Mutating a minibinder against a Holdemania NUDIX hydrolase

Target, a NUDIX family hydrolase from Holdemania: MKLIRKKRRSVLKNPWIQIFQDEAEYPDGRKLSYTVLHYPHPSAGMVVENARGQILLIRSWRYPTGKEGWEIPAGSAESGETPCSAAIREVVEETGIETQATELLCQFYPSNGMSDQLVYVYAGTAKSENITIDPDEVEEAAWFDQESVLRMLKAGMIPCGISQLGLRTWFMKK

Starting binder: GFDGELELDPDDSPEDVAVQRSFHAKLKQPNGPFKSMREVVKYYKKQKRKIKSPSARRRFKRLLRKYLRYMIAQQ

Structure prediction before any mutation:
């Protein structure tokens, strides 16, 4: 049953997110209040494979959870930037690895009950293997063989939902 | 060539300005010193450590991102 927005109030706005508090109604007139997390730009990431069949992961500390974990490289697209271009740029920015995208693995809303964030994950191939990180932004980056990545998924070492969906989709298509 | 503009703040220290201007000048060279995006990122990370102001570091990263987007568009 489709809700109709009647009023919208902006609670917070910054370059990455805007929070709205909406007053909405069902077609039959029942009312509810709805908090919406609006993302002005999509996010993009890449499952990167090298010539040896290894997968590129980064280790990041995440402020909202206070946890470290392994993830695929990913980040927000900028205005006028395609998701594919953003994925390529984020990989080289975070790891120094240049890539070529080979296909779109998945496109999804990570939390569609509260947010319109849209995420694209690509498969791609690395043009080189020499990693360069900024330790101020990324704790570690490394190449992992595929069996190790599967074990890491099972062991909870990859807590990022974007990464789990991207990696699991990549393995399903092999 | 790369035509991205340098974004400076009047309150930037002369030292922070010098790092930003030097990187910008290298990016604008038609046959610049960087053969790949990897080389640009590596150089950027070394120069970033010389910038003290957090706001100048953010603008410095935006300059890198403009150039990486330019490089990807050329492929």
């Amino acid at each position: 049953m489709k809700l109709i927005r009647k009023k919208r109030r902006s609670v917070l706005k910054n370059p990455w997110i805007q929070i709205f508090q909406d007053e909405a109604e069902y077609p039959d007139g029942r009312k509810l209040s709805y908090t919406v997390l609006h993302y002005p730009h999509p996010s993009a990431g890449m499952v990167v494979e090298n010539a040896r069949g290894q997968i590129l992961l980064i280790r990041s500390w995440r402020y909202p959870t206070g946890k470290e974990g392994w993830e695929i490289p990913a980040g927000s697209a900028e205005s006028g930037e395609t998701p594919c271009s953003a994925a390529i740029r984020e990989v080289v920015e975070e790891t120094g690895i240049e890539t070529q995208a080979t296909e779109l693995l998945c496109q999804f809303y990570p939390s569609n009950g509260m947010s319109d964030q849209l995420v694209y994950v690509y498969a791609g191939t690395a043009k080189s293997e020499n990693i360069t990180i900024d330790p101020d932004e990324v704790e570690e980056a490394a190449w992992f063989d595929q069996e190790s990545v599967l074990r890491m998924l099972k062991a909870g070492m990859i807590p990022c939902g974007i990464s789990q969906l991207g990696l699991r989709t990549w393995f399903m298509k092999k | 060539g790369f035509d991205g503009e340098l974004e400076l703040d009047p309150d930037d220290s002369p030292e922070d300005v010098a790092v930003q201007r030097s990187f910008h000048a290298k990016l604008k060279q038609p046959n610049g010193p960087f053969k790949s995006m990897r080389e640009v990122v590596k150089y950027y990370k070394k120069q970033k450590r010389k910038i003290k102001s957090p706001s100048a570091r953010r603008r410095f990263k935006r300059l890198l991102r403009k150039y990486l987007r330019y490089m990807i568009a050329q492929q």

All structures and binding changes here are computed predictions, not measurements.

1. Is the Arg38→Glu + Lys61→Ala mutant predicted to show enhanced affinity over its parent, the best binder so far? Result: No, diminished. On the binder's second helix, Glu38 trades hydrogen bonds with target Glu98 and Asn130 for one with Ser128. On its third, Ala61 loses salt bridges to target Glu93 and Glu137. Both mutations remove positive charge, which probably suits this acidic surface poorly.

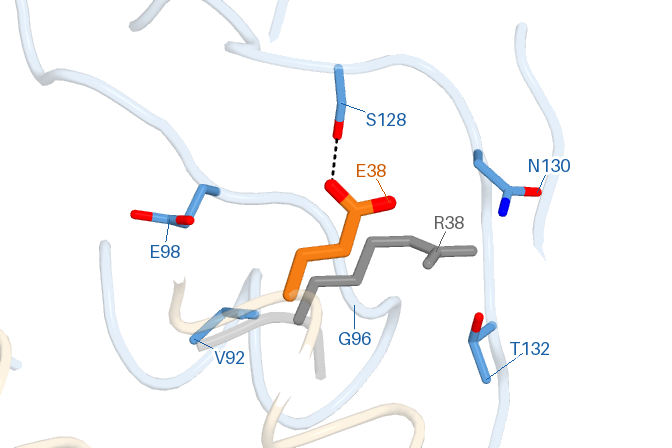
Arg38→Glu near target Glu98, Ser128 and Asn130, with the old side chain gray, the new one orange and target residues blue. In every panel, a dashed line is a polar contact in that particular model; the text goes by what most predictions agree on, which may be fewer bonds.

2. Up, down or flat: where does Arg38→Asn + Lys45→Gln send predicted binding? Result: Up. Asn38 hydrogen-bonds to the target backbone at Gly96 and Asn130. Gln45, also on the second helix, bonds to the backbone of target Ile133 instead of Glu93 and Thr132. Neutral amides may suit these backbone groups well. Both mutations pass into the new parent.

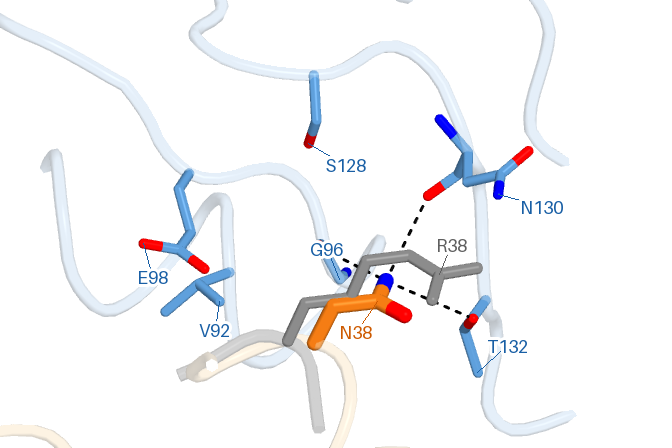
Arg38→Asn near target Gly96, Glu98 and Asn130.

3. Does Asn38→Arg + Ser55→Ala strengthen or weaken the modelled complex? Result: Neither. Arg38 gives up the hydrogen bond to target Gly96, keeps the one to Asn130 and adds one to Thr132. Binder position 55 makes no lasting contact either way. Since arginine returns at no apparent cost, Gln45 may explain the earlier gain. The parent stays.

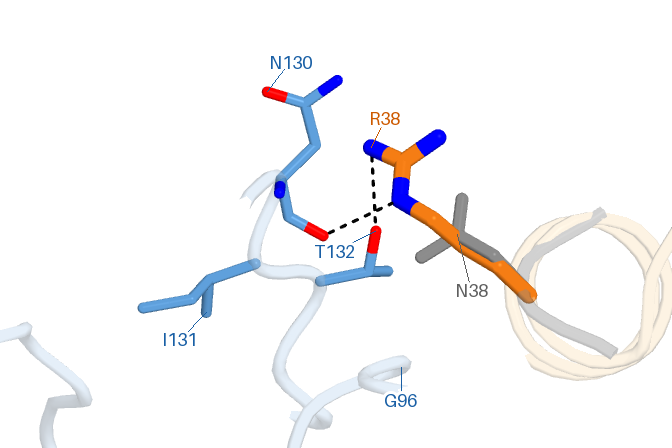
Asn38→Arg near target Gly96, Asn130 and Thr132.

4. What does Met37→Phe + Lys48→Pro do to predicted binding? Result: It impairs it severely, and the mutant cannot be placed reliably on the target. In the parent, Met37 lies against target Val92 and Glu98, while Lys48 pairs with Asp134 and Asp136. Proline removes that charge and may distort the second helix; the rigid phenyl ring may also fit badly.

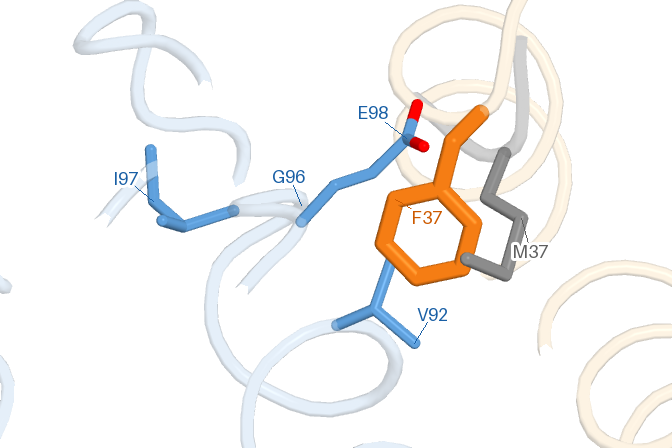
Met37→Phe, overlaid on the parent's pose, near target Val92 and Glu98.

5. What would you anticipate from Ser36→Asp + Ile72→Val? Result: Essentially no predicted change, so the parent stays. Asp36, in a binder loop, brings a like charge near target Glu98, which serine only grazed. Val72, on the third helix, retains isoleucine's packing against target Ile88 and Arg89 and adds Ser85. A smaller branched side chain seems adequate here.

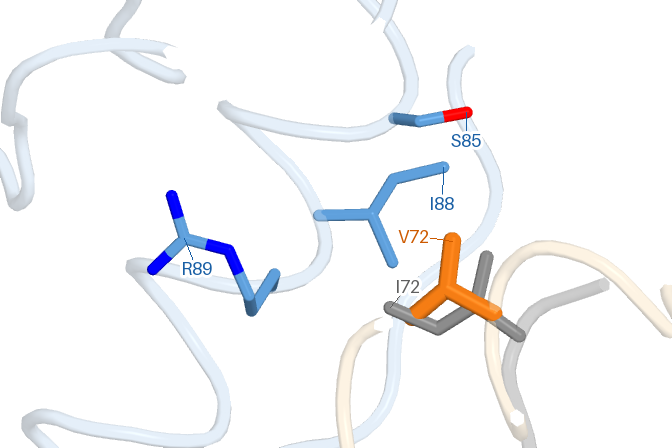
Ile72→Val near target Ser85, Ile88 and Arg89.

6. Is the Leu68→Glu + Arg69→Lys mutant expected to hold the target as well as the parent does? Result: No, far less well, and no trustworthy pose emerges. The parent's Leu68 rests on target Arg89, Val92 and Glu93, where glutamate would plausibly bury a charge beside another acid. Lysine may also fail to reproduce Arg69's links to target Glu78, Ser79 and Glu81.

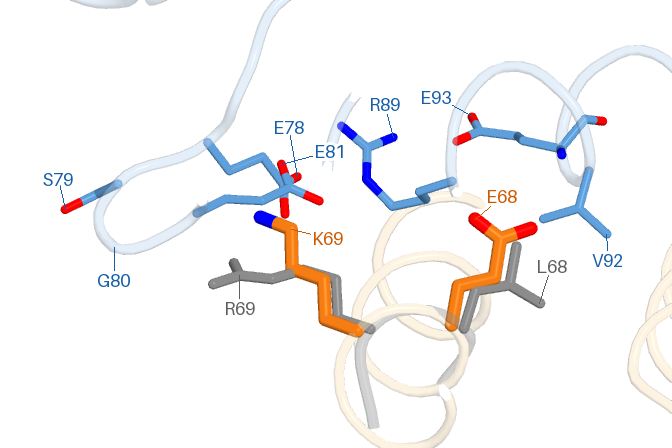
Leu68→Glu + Arg69→Lys, overlaid on the parent's pose, near target Glu78, Glu81, Val92 and Glu93.

7. Does Ser36→Arg + Arg69→His enhance predicted affinity? Result: No, it diminishes it. Arg36 only brushes target Glu98, as serine did. His69 still touches target Glu81, but the salt bridges to Glu78 and Glu81 and the hydrogen bond to Ser79's backbone vanish. Histidine is probably too short and too weakly charged for this acidic loop.

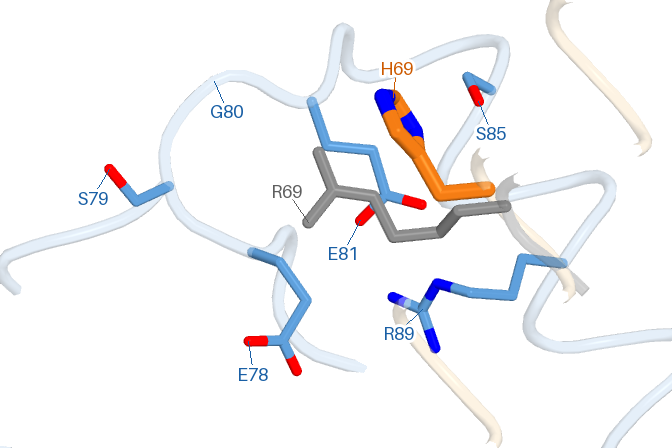
Arg69→His near target Glu78, Ser79 and Glu81.

8. Does predicted binding go up, go down or stay flat with Met37→His + Gln45→Tyr? Result: Down. His37 keeps methionine's contacts with target Val92 and Glu98. Tyr45 moves the hydrogen bond from the backbone of target Ile133 to that of Glu93 and lies along Thr132, Ile133 and Asp134. These contacts do not explain the decline.

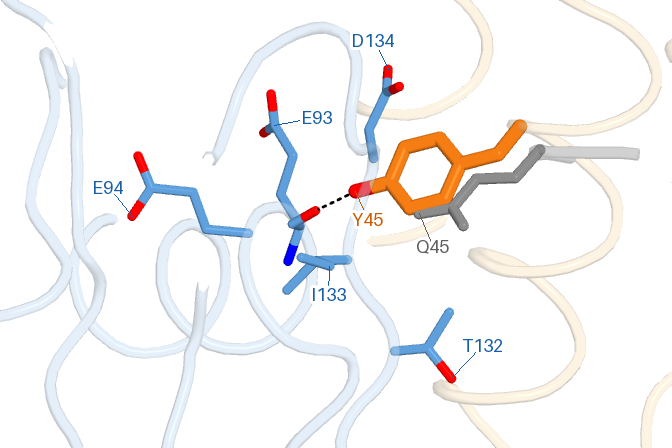
Gln45→Tyr near target Glu93, Thr132, Ile133 and Asp134.

9. Is the modelled complex stronger or weaker with Arg57→Lys + Arg65→Asn? Result: Weaker. Both sit on the third helix. Lys57 drops the salt bridge to target Asp136. Asn65 hydrogen-bonds to target Glu78 but forfeits salt bridges to Glu78 and Glu93. Those losses seem to outweigh any relief from removing a positive charge beside target Arg89.

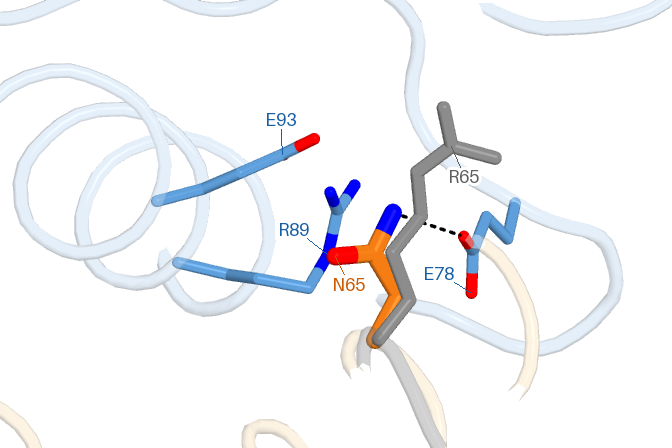
Arg65→Asn near target Glu78, Arg89 and Glu93.

10. What does Gln45→Met + Arg57→Val do to computed binding? Result: It leaves it about the same, and the parent stays. Met45 lies against target Ile133 and Asp134 without glutamine's hydrogen bond, and Val57 loses the bridge to target Asp136. Neither bond appears essential, which points to binder position 65 as the likelier cause of the previous decline.

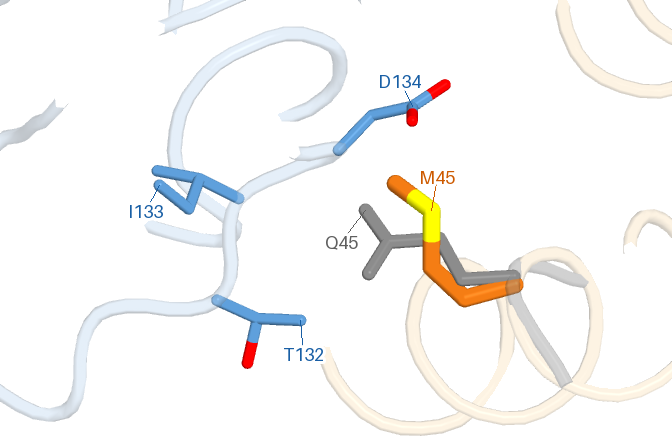
Gln45→Met near target Thr132, Ile133 and Asp134.

11. What outcome would you expect from Lys61→Ala + Ile72→Val? Result: A large predicted decline. Val72 again meets target Ser85, Ile88 and Arg89, while Ala61 abandons both packing and salt bridges with target Glu93 and Glu137. Valine was tolerated in mutant 5, so losing the lysine is probably the main cost.

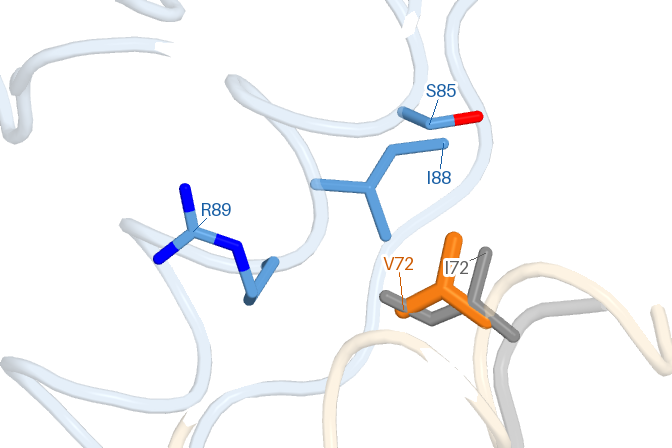
Ile72→Val beside target Ser85, Ile88 and Arg89.

12. Does the Asn38→Glu + Arg65→Val mutant hold on as well as before in the model? Result: No, less well. Glu38 swaps hydrogen bonds to the target backbone at Gly96 and Asn130 for one to Ser128. Val65 touches target Glu78 and Arg89 but cannot form arginine's salt bridges. Either mutation could be responsible, as both make the binder more negative against an acidic surface.

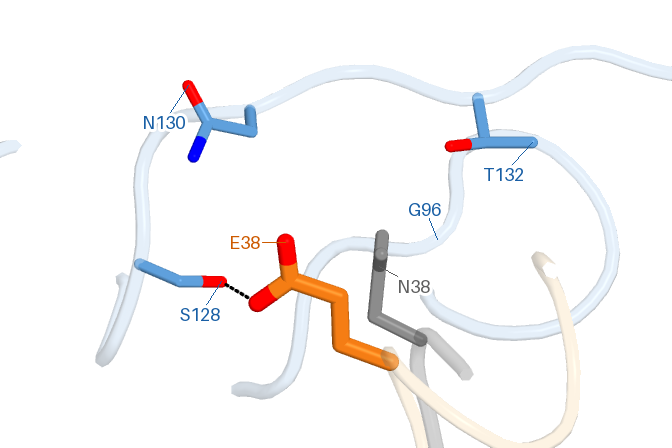
Asn38→Glu near target Gly96, Ser128 and Asn130.

13. Does Lys48→Leu + Ile72→Met bring enhanced predicted affinity? Result: No, diminished. Leu48 touches target Pro135 in place of lysine's salt bridges to Asp134 and Asp136. Met72 keeps the packing on target Ile88 and Arg89 and adds Ser85, so the missing charge is the likelier explanation.

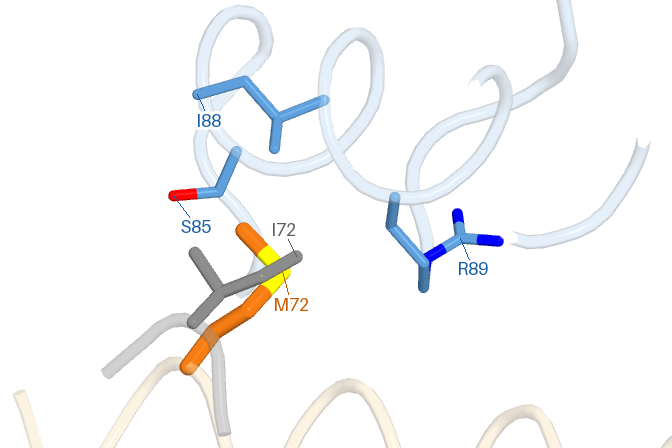
Ile72→Met near target Ser85, Ile88 and Arg89.

14. Up, down or flat: how does Met37→Leu + Asn38→Ser affect predicted binding? Result: Up. Leu37 leaves target Val92 but keeps its packing and main-chain hydrogen bond with Glu98. Ser38 bonds to the backbone of target Gly96 and releases Asn130. Binder Val41 now reaches target Gly96 and binder Gln45 reaches target Thr132, suggesting that the more compact pair seats the helix better. This mutant becomes the parent.

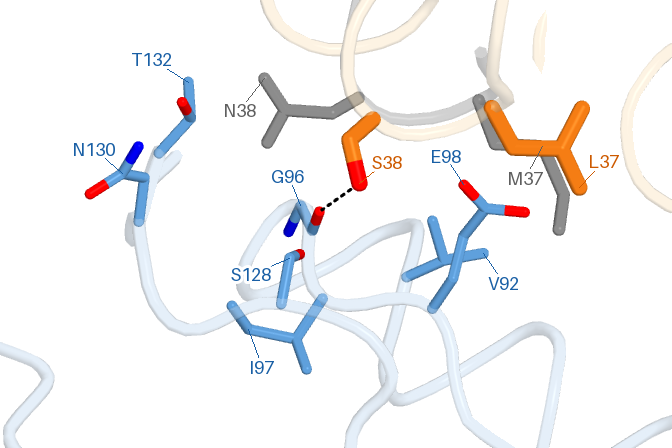
Met37→Leu + Asn38→Ser near target Val92, Gly96 and Glu98.

15. Does Val40→Ala + Gln45→Lys strengthen or weaken the predicted complex? Result: It weakens it. Binder position 40 has no steady contact before or after. Lys45 hydrogen-bonds to the backbone of target Thr132 but forms no salt bridge, and binder Val41 slips off target Gly96. A poorly compensated charge would fit mutant 2, though alanine could also alter the binder's own packing.

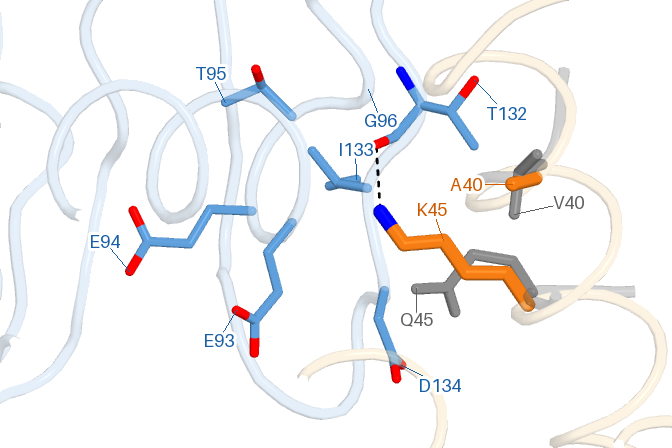
Val40→Ala + Gln45→Lys near target Gly96, Thr132 and Asp134.

16. What does Leu64→Met + Leu68→Asn do to modelled binding? Result: It impairs it greatly. Met64 settles against target Glu93, which leucine hardly reached. Asn68 hydrogen-bonds to that glutamate but loses target Val92, and binder Ser38 and Val41 both part from target Gly96. Together with mutant 6, this suggests that binder position 68 needs a hydrophobic side chain.

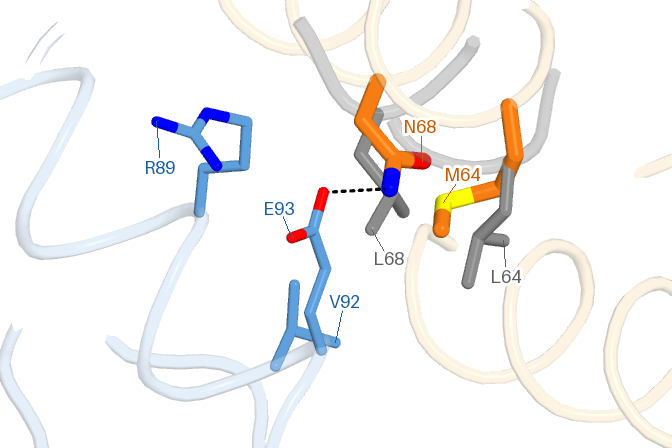
Leu64→Met + Leu68→Asn near target Arg89, Val92 and Glu93.

17. What would you anticipate from Arg69→Leu + Gln75→Leu? Result: A predicted decline. Leu69 preserves the packing against target Glu78, Glu81 and Arg89, but loses the salt bridges and the hydrogen bond to Ser79. At the binder's tip, Leu75 gives up only a marginal contact with target Lys127. Packing alone apparently cannot replace arginine's polar interactions.

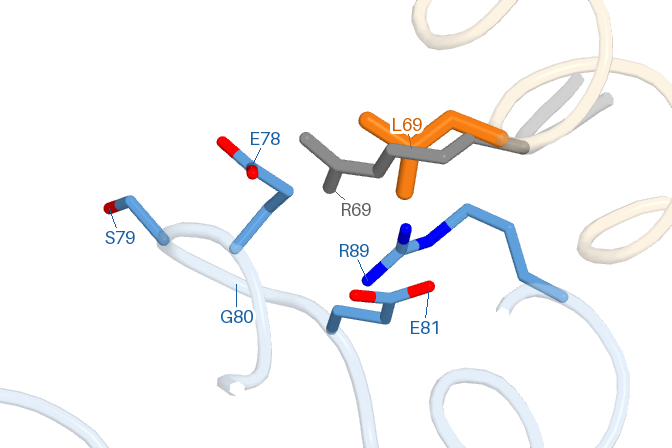
Arg69→Leu near target Glu78, Ser79, Glu81 and Arg89.

The best design is mutant 14, which differs from the start by Met37→Leu + Arg38→Ser + Lys45→Gln. It is predicted to bind far better, with a confidently modelled interface.

Final binder: GFDGELELDPDDSPEDVAVQRSFHAKLKQPNGPFKSLSEVVKYYQKQKRKIKSPSARRRFKRLLRKYLRYMIAQQ

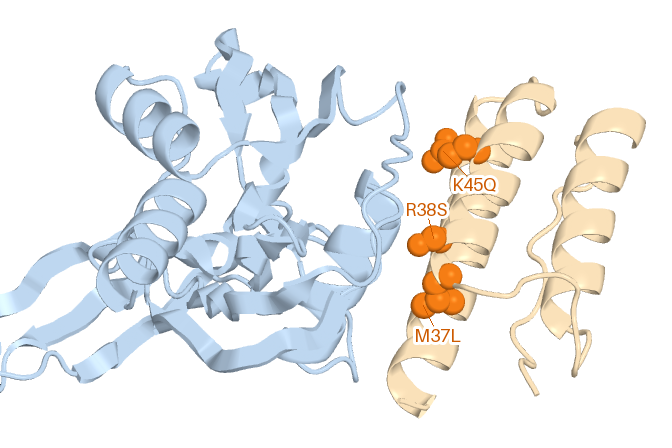
The final complex, with the target pale blue, the binder pale orange and side chains that differ from the start as orange spheres.

The predictions favor a hydrophobic center flanked by positive charges, although paired mutations leave each residue's share uncertain. Binder Val41, Leu68 and Ile72 cover the target helix around Ile88, Arg89 and Val92, and valine also serves at 72. Around them, binder Lys48 pairs with target Asp134 and Asp136, Lys61 with Glu93 and Glu137, Arg65 with Glu78 and Glu93, and Arg69 with Glu78 and Glu81. Binder Arg57 seems dispensable.

Along the target loops at Gly96 to Glu98 and Thr132 to Asp134, the predictions favor uncharged binder side chains: leucine at 37 paired with serine at 38, and glutamine or possibly methionine at 45. They disfavor designs with a polar residue at 68, glutamate at 38, a ring at 37 or 45, or lysine at 45, and those that replace the basic residues at 48, 61, 65 or 69.